The target is an SMI1/KNR4 family protein from Listeria.

Target sequence: MYKKVIKTYKKNFKGVGLPSLLKEMLYIDEFVEEYGIAEGFMLRNENSDEVHSSMLRISMERTEILEKFIFLAQADGTGSNYSIFRLNLSTPIEENPVVFFGSEGEILFAAANFNDWLRVISTGVEPNAFDTPLEYRINEDDMGDSTDEFRDWLETKGVKPIINNQKEVDALVAKADKYIPEIIEILNMCK

Starting minibinder sequence: GKTMAELKAEKRSLYEQIIPIVDGFVELETAGDQSAAAKQRDADLLRQIMVVKSKLDHTKALMAQ

This is the structural model for those sequences.
Amino acid sequence: MYKKVIKTYKKNFKGVGLPSLLKEMLYIDEFVEEYGIAEGFMLRNENSDEVHSSMLRISMERTEILEKFIFLAQADGTGSNYSIFRLNLSTPIEENPVVFFGSEGEILFAAANFNDWLRVISTGVEPNAFDTPLEYRINEDDMGDSTDEFRDWLETKGVKPIINNQKEVDALVAKADKYIPEIIEILNMCK
Amino acid sequence: GKTMAELKAEKRSLYEQIIPIVDGFVELETAGDQSAAAKQRDADLLRQIMVVKSKLDHTKALMAQ
Repeated sequence: MYKKVIKTYKKNFKGVGLPSLLKEMLYIDEFVEEYGIAEGFMLRNENSDEVHSSMLRISMERTEILEKFIFLAQADGTGSNYSIFRLNLSTPIEENPVVFFGSEGEILFAAANFNDWLRVISTGVEPNAFDTPLEYRINEDDMGDSTDEFRDWLETKGVKPIINNQKEVDALVAKADKYIPEIIEILNMCK
Repeated sequence: GKTMAELKAEKRSLYEQIIPIVDGFVELETAGDQSAAAKQRDADLLRQIMVVKSKLDHTKALMAQ
């Protein structure tokens, strides 16, 4: 059990509350550790505001911007990240889209909401940010060490995993494109 | 020795044992109960998950051979 990681996530979601399924994931070591759920994926001990201050190149004092993002996970082996993008502070946390912050400066959408994000990462593969939109190139022969266990767990929670279905994952990622105007507005505030 | 099929079945069975233990941790956290009984249940859950985790690590090591 990764007690430091659990503590950090509780702190990052203080005042909002952890999504119920994320809370469960944090107690399952195979879902926390690198290479568990997916290639390069990790539930990391990271301070949310520090991550976003760095990725957006803004001061830690810009709390009006930093509160719009909550760190979710490391997305790939290069240090790219997933974060919840809060459309507004009254939207239930699971209904907000998930943003990918790429190590090369990419800012792309991974999913339209938290459940879609769980389905996207159940592909077991790293995101590819070479082009837009973000791409998850299915490779059932090269997944995380515990992708099968994660897929099984998702089914027990009524969340359908994506198993060898490129069209389905592409459709889920594209679903978040409707939030592009909202992220652009926030990025303009960072200038 | 166990076959790969037997090791995979054992891994699945151990994982299935982890889930209700995790449910127990989440229940305790949600209740926020600080009583001696809640602290004892937390300690019992910790002991249980460490046993299952040890068996799971061993099974994974055998599967890697």

Every structure and outcome below reflects how a structure prediction model sees the interface, and none was measured in a lab.

What happens when the binder's first helix is changed from lysine 11 to leucine?

Prediction: The mutant is expected to be a weaker binder than the starting design, which remains the incumbent. Lys11 forms a salt bridge with the target's Glu149, which an uncharged leucine cannot do. Losing that pairing may be the cause, but the mutant cannot be placed reliably on the target, so its contacts are unknown.

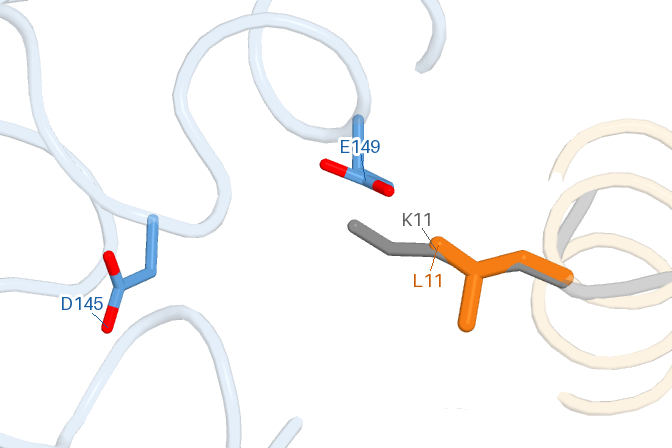
Lysine 11 to leucine is overlaid on the earlier pose near target Asp145 and Glu149, with the old side chain gray, the new one orange and target residues blue. Only one of the repeated predictions is pictured each time, with dashes for its possible hydrogen bonds; a bond that most other predictions lack is treated as absent in the text.

How does the binder fare with threonine 30 to serine and lysine 53 to leucine?

Prediction: It scores below the incumbent. Thr30, on the first helix, only grazes target Lys23, while Lys53, on the second, lies against target Asp29 in a salt bridge. The mutant has no dependable pose. The lost charge is a plausible cause, though the substitutions' effects cannot be separated.

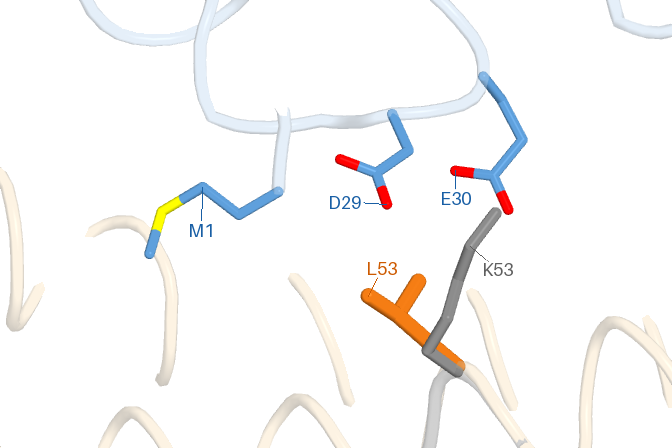
Lysine 53 to leucine is overlaid on the earlier pose beside target Met1, Asp29 and Glu30.

What about lysine 60 to leucine, farther along the binder's second helix?

Prediction: Predicted affinity decreases, and the starting design stays. Lys60 pairs with the target's Glu30 and Glu33, and with leucine there the model finds no convincing placement. In this pose, the acidic patch seems to call for a positive partner.

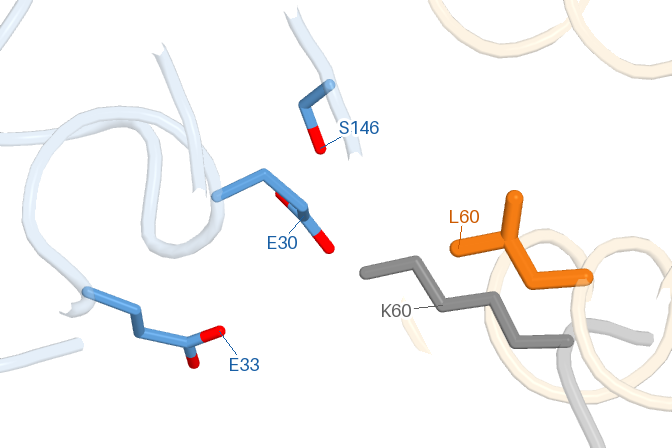
Lysine 60 to leucine is shown with target Glu30, Glu33 and Ser146.

What does glutamate 29 to aspartate do on the binder's first helix?

Prediction: This mutant is a far better predicted binder and becomes the incumbent. Glu29 forms a salt bridge with target Lys10 and rests against Lys23. Asp29 keeps both contacts, and also touches and hydrogen bonds to target Tyr27. Elsewhere, the binder's Arg12, Phe25 and Val26 gain contact with the target's Asp148, Met1 and Tyr27, respectively. Aspartate carries the same charge on a side chain one carbon shorter, which may let the helix sit more snugly.

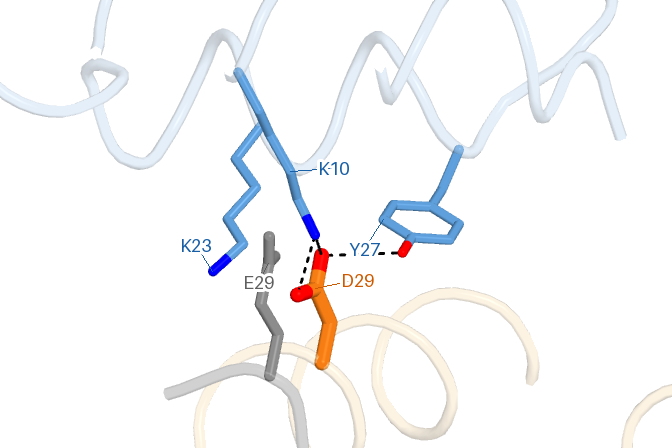
Glutamate 29 to aspartate appears among target Lys10, Lys23 and Tyr27.

With Asp29 carried forward in the binder, what follows from lysine 53 to methionine and lysine 60 to isoleucine?

Prediction: Predicted affinity decreases sharply. In the incumbent, Lys53 pairs with the target's own Asp29, and Lys60 with target Glu33. Neither hydrophobic replacement can form a salt bridge, and no trustworthy pose emerges. Leaving those acids without partners probably hurts, although each substitution's share is unknown.

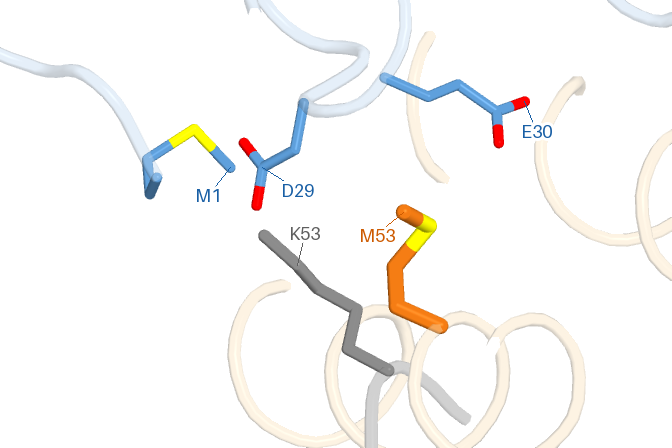
Lysine 53 to methionine is drawn with target Met1, Asp29 and Glu30.

How does the binder respond to valine 22 to tryptophan together with threonine 30 to methionine?

Prediction: The mutant scores far below the incumbent. On the first helix, Val22 nestles against target Tyr27 and Ile28, and Thr30 hydrogen bonds to target Lys23. The mutant docks differently: Trp22 meets target Tyr27, Glu30 and Phe31, with a hydrogen bond to Glu30, while Met30 lies against target Lys7. The bulkier pair may not fit the earlier arrangement, and new contacts need not make up for the old ones.

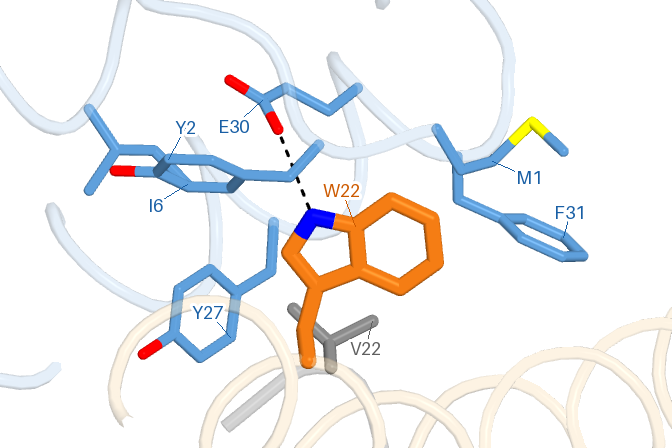
Valine 22 to tryptophan is shown with the old binder overlaid on the new pose, near target residues including Tyr27, Glu30 and Phe31.

What is the effect of glutamate 16 to arginine and isoleucine 49 to valine, one on each binder helix?

Prediction: Predicted affinity increases greatly, making this mutant the incumbent. Neither original residue touches the target consistently. Now Arg16 forms a salt bridge with target Asp152, and Val49 sits against target Phe31. Arginine plausibly suits this acidic stretch better than glutamate, and a compact hydrophobic group may suit the aromatic ring, but neither can be credited alone.

The pose also shifts. Binder Lys11 gains a hydrogen bond to target Ser146, and binder Arg12 and Tyr15 settle against target Asp152 and Val32, respectively. The binder's Phe25, Lys53 and Leu56 give up their respective contacts with target Met1, Asp29 and Glu30.

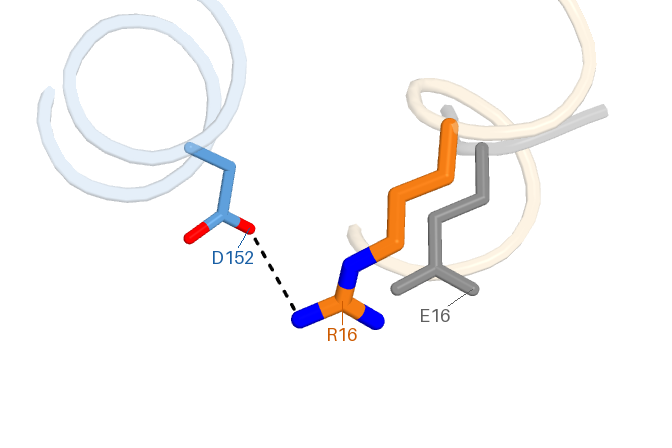
Glutamate 16 to arginine is shown beside target Asp152.

With Arg16 and Val49 also kept, does aspartate 33 to serine in the binder's loop matter?

Prediction: Predicted affinity is essentially unchanged, so the incumbent stays. Neither side chain makes lasting contact with the target, which probably explains why removing the charge has so little effect.

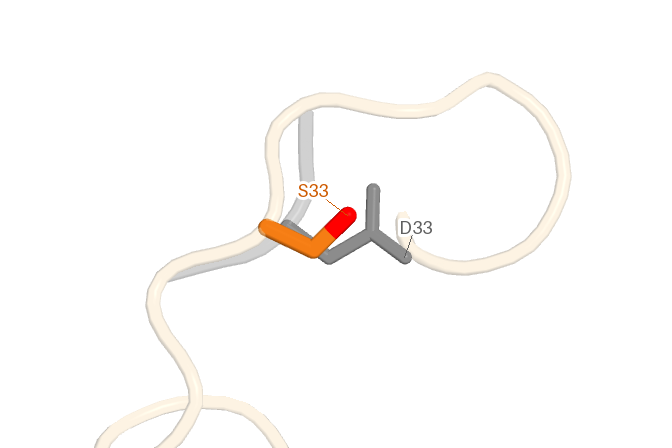
Aspartate 33 to serine is shown with no target residue near enough to draw.

What comes of glutamine 40 to alanine plus lysine 60 to leucine on the binder's second helix?

Prediction: The mutant scores about level with the incumbent and is not kept. Position 40 has no stable target contact in either form. Leu60 loses the hydrogen bond from Lys60 to the backbone of target Val32, while binder Lys11 gains packing against target Glu149 and binder Asp42 hydrogen bonds to target Tyr2. The same leucine was costly in the starting design, perhaps because Lys60 then held salt bridges that it lacks in this pose.

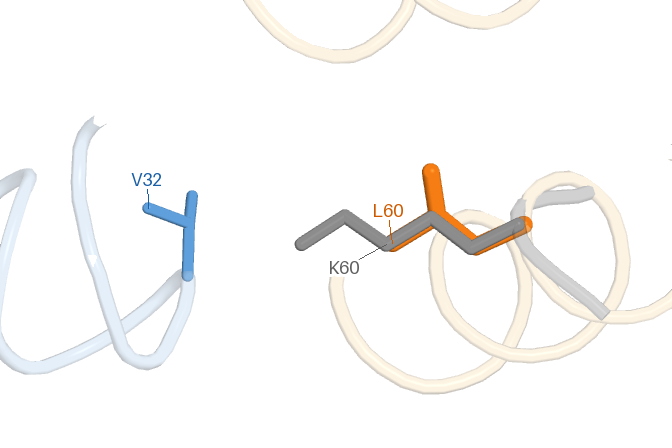
Lysine 60 to leucine appears next to target Val32.

How do isoleucine 19 to threonine and aspartate 57 to asparagine affect the binder?

Prediction: The result is a much poorer predicted binder. Ile19, on the first helix, leans on target Trp153, which Thr19 merely brushes. Position 57, on the second, has no consistent target contact before or after. As the pose moves, binder Lys11 loses its bond to target Ser146 and binder Arg12 its packing against target Asp148 and Asp152, although the second helix gains salt bridges. Reduced hydrophobic contact is a likely cause, but this pair alone cannot establish it.

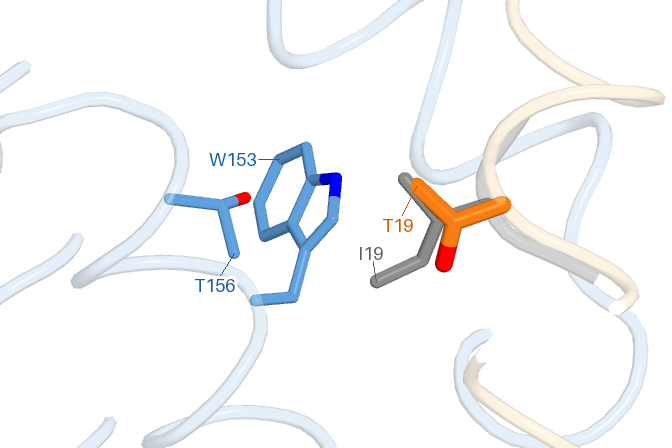
Isoleucine 19 to threonine is drawn with target Trp153 and Thr156.

What if the binder's first helix takes valine 22 to arginine and phenylalanine 25 to tyrosine?

Prediction: The mutant is expected to be a far weaker binder. Like Val22, Arg22 contacts target Glu24, Tyr27 and Ile28. It adds a salt bridge to Glu24, but also brings its positive charge near target Lys157. Phe25 touches both Tyr27 and Phe31 on the target, whereas Tyr25 keeps only Tyr27, and the binder shifts. This largely hydrophobic patch may disfavor added polarity, though either substitution could be responsible.

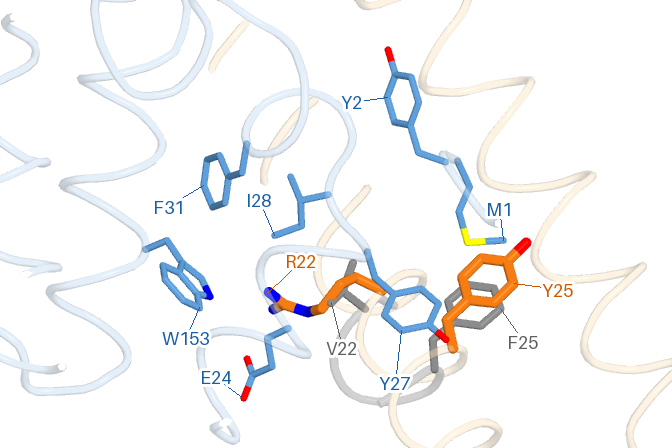
Valine 22 to arginine and phenylalanine 25 to tyrosine appear with target residues including Glu24, Tyr27, Ile28 and Phe31.

What does isoleucine 19 to threonine do to the binder by itself?

Prediction: Predicted affinity decreases steeply. Thr19 has no lasting hold on target Trp153, and in the shifted pose the binder's Lys11, Arg12 and Tyr15 lose contacts with target Ser146, Asp152 and Val32, respectively. This substitution is therefore enough for a large loss without the change at position 57. Threonine branches like isoleucine but is smaller and polar, so it probably covers the tryptophan ring poorly.

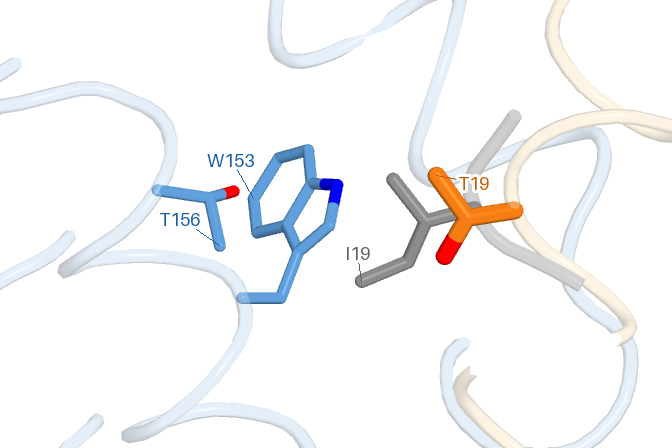
The single substitution isoleucine 19 to threonine is shown near target Trp153 and Thr156.

Does glutamine 48 to glutamate, on the binder's second helix, make a difference?

Prediction: The mutant is a comparable predicted binder, and the incumbent is retained. Neither residue engages the target steadily, so the added negative charge seems to have little bearing on the interface.

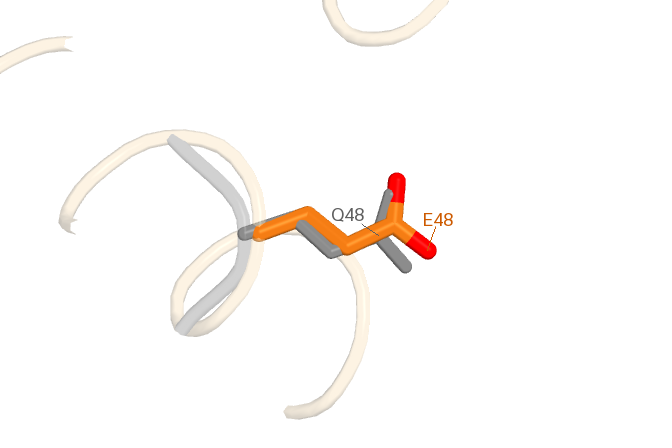
Glutamine 48 to glutamate is pictured without target residues, as none lies close enough.

How does phenylalanine 25 to lysine play out on the binder?

Prediction: This mutant scores far below the incumbent. Lys25 still touches target Tyr27 and reaches Met1, but loses Phe31. The pose slides, costing the binder's Lys11, Arg12 and Tyr15 contacts even as its Lys53 gains salt bridges to target Asp29 and Glu30. Both lysine and tyrosine at position 25 miss target Phe31, suggesting that a plain, nonpolar ring best suits this aromatic surface.

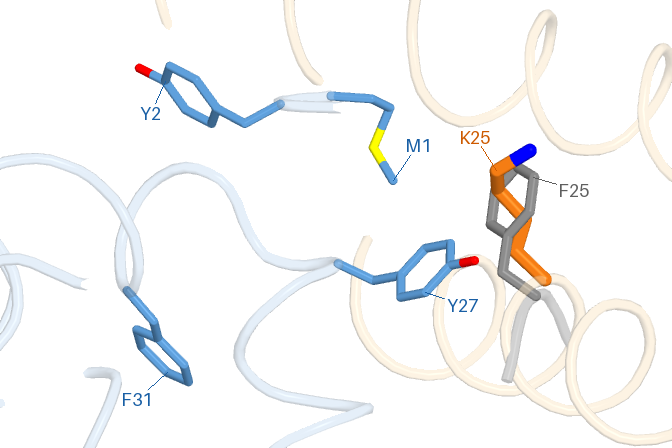
Phenylalanine 25 to lysine is shown among target Met1, Tyr2, Tyr27 and Phe31.

What results from proline 20 to lysine within the binder's first helix?

Prediction: Predicted affinity stays about the same, and the incumbent holds. Neither residue has a persistent target contact. The binder's Lys11, Ile18 and Ile19 gain packing against target Glu149, Val32 and Ile28, respectively. Meanwhile, Lys11 loses its bond to target Ser146, and binder Arg12 and Arg16 lose contacts with target Asp152. Replacing proline often steadies a helix, but here the gains and losses may cancel.

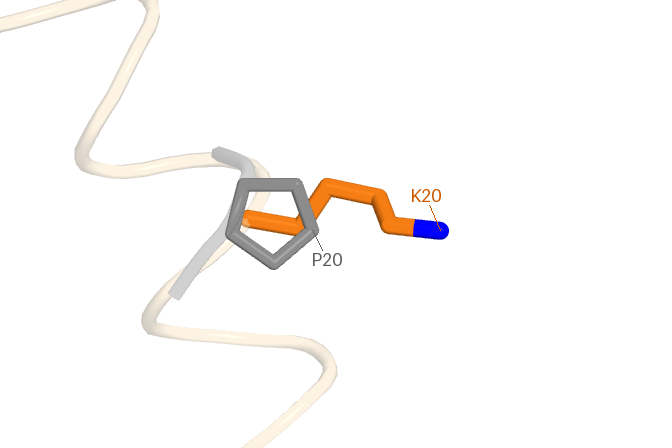
Proline 20 to lysine is shown with no target residue in drawing range.

What happens with aspartate 42 to asparagine and valine 49 to arginine on the binder's second helix?

Prediction: A much weaker binder is expected, and neither substitution is kept. Asp42 forms a salt bridge with target Lys3, while neutral Asn42 finds no regular partner. Arg49 leaves target Phe31, where valine sat, to touch target Met1 and pair with target Asp29. The pose shifts, and although binder Lys53 and Lys60 gain salt bridges to target Glu30, binder Lys11, Arg12 and Tyr15 lose contacts. The lost charge pair, the lost hydrophobic contact or both may be responsible.

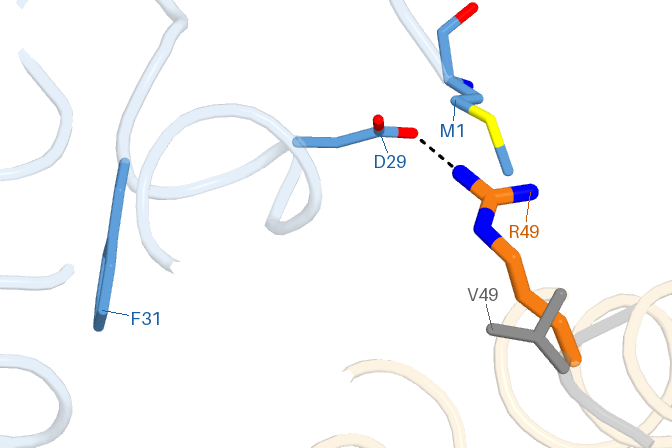
Valine 49 to arginine is drawn with target Met1, Asp29 and Phe31.

The best design overall carries glutamate 16 to arginine, glutamate 29 to aspartate and isoleucine 49 to valine. It is a far better predicted binder than the starting design, and its interface is modelled with confidence.

Final sequence: GKTMAELKAEKRSLYRQIIPIVDGFVELDTAGDQSAAAKQRDADLLRQVMVVKSKLDHTKALMAQ

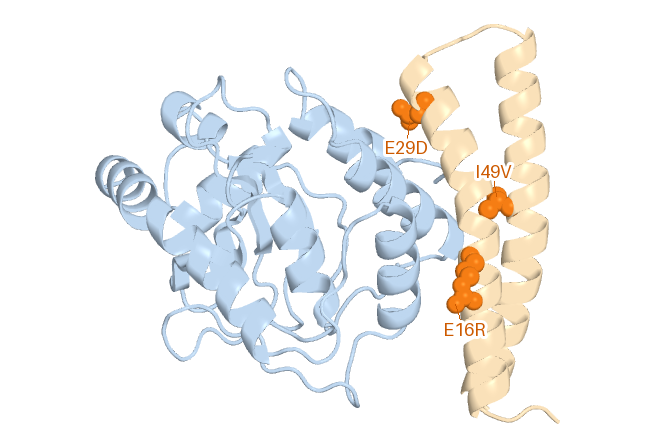
The whole final complex shows the target in pale blue and the binder in pale orange, with side chains that differ from the start as orange spheres.

The predictions favor a binder whose first helix carries most of the interface, with a hydrophobic middle. There, Ile19 covers target Trp153, compact Val22 and Val26 lie around target Tyr27, and Phe25 spans target Tyr27 and Phe31. From the second helix, nonpolar Val49 and Leu56 meet target Phe31 and Val32, respectively.

Around that center, the predictions favor complementary charges. The binder's positive Lys11, Arg12 and Arg16 face the target's acidic Asp148, Glu149 and Asp152, beside binder Tyr15, which offers a ring for packing and a hydrogen bond to target Ser146. At binder position 29, aspartate is preferred to the longer glutamate near target Lys10, Lys23 and Tyr27. Binder Asp42 and Lys53 pair with target Lys3 and Glu33, respectively.

The predictions argue against threonine at binder position 19, lysine at 25 and, as tested in the starting design, leucine at 11. Paired substitutions also caution, less conclusively, against bulky residues at 22, arginine at 49 and removing the charge at 42 or 53. The value of Lys60 appears to depend on the pose, while the substitutions tried at 20, 33, 40 and 48, which lack steady target contacts, leave predicted affinity about where it was.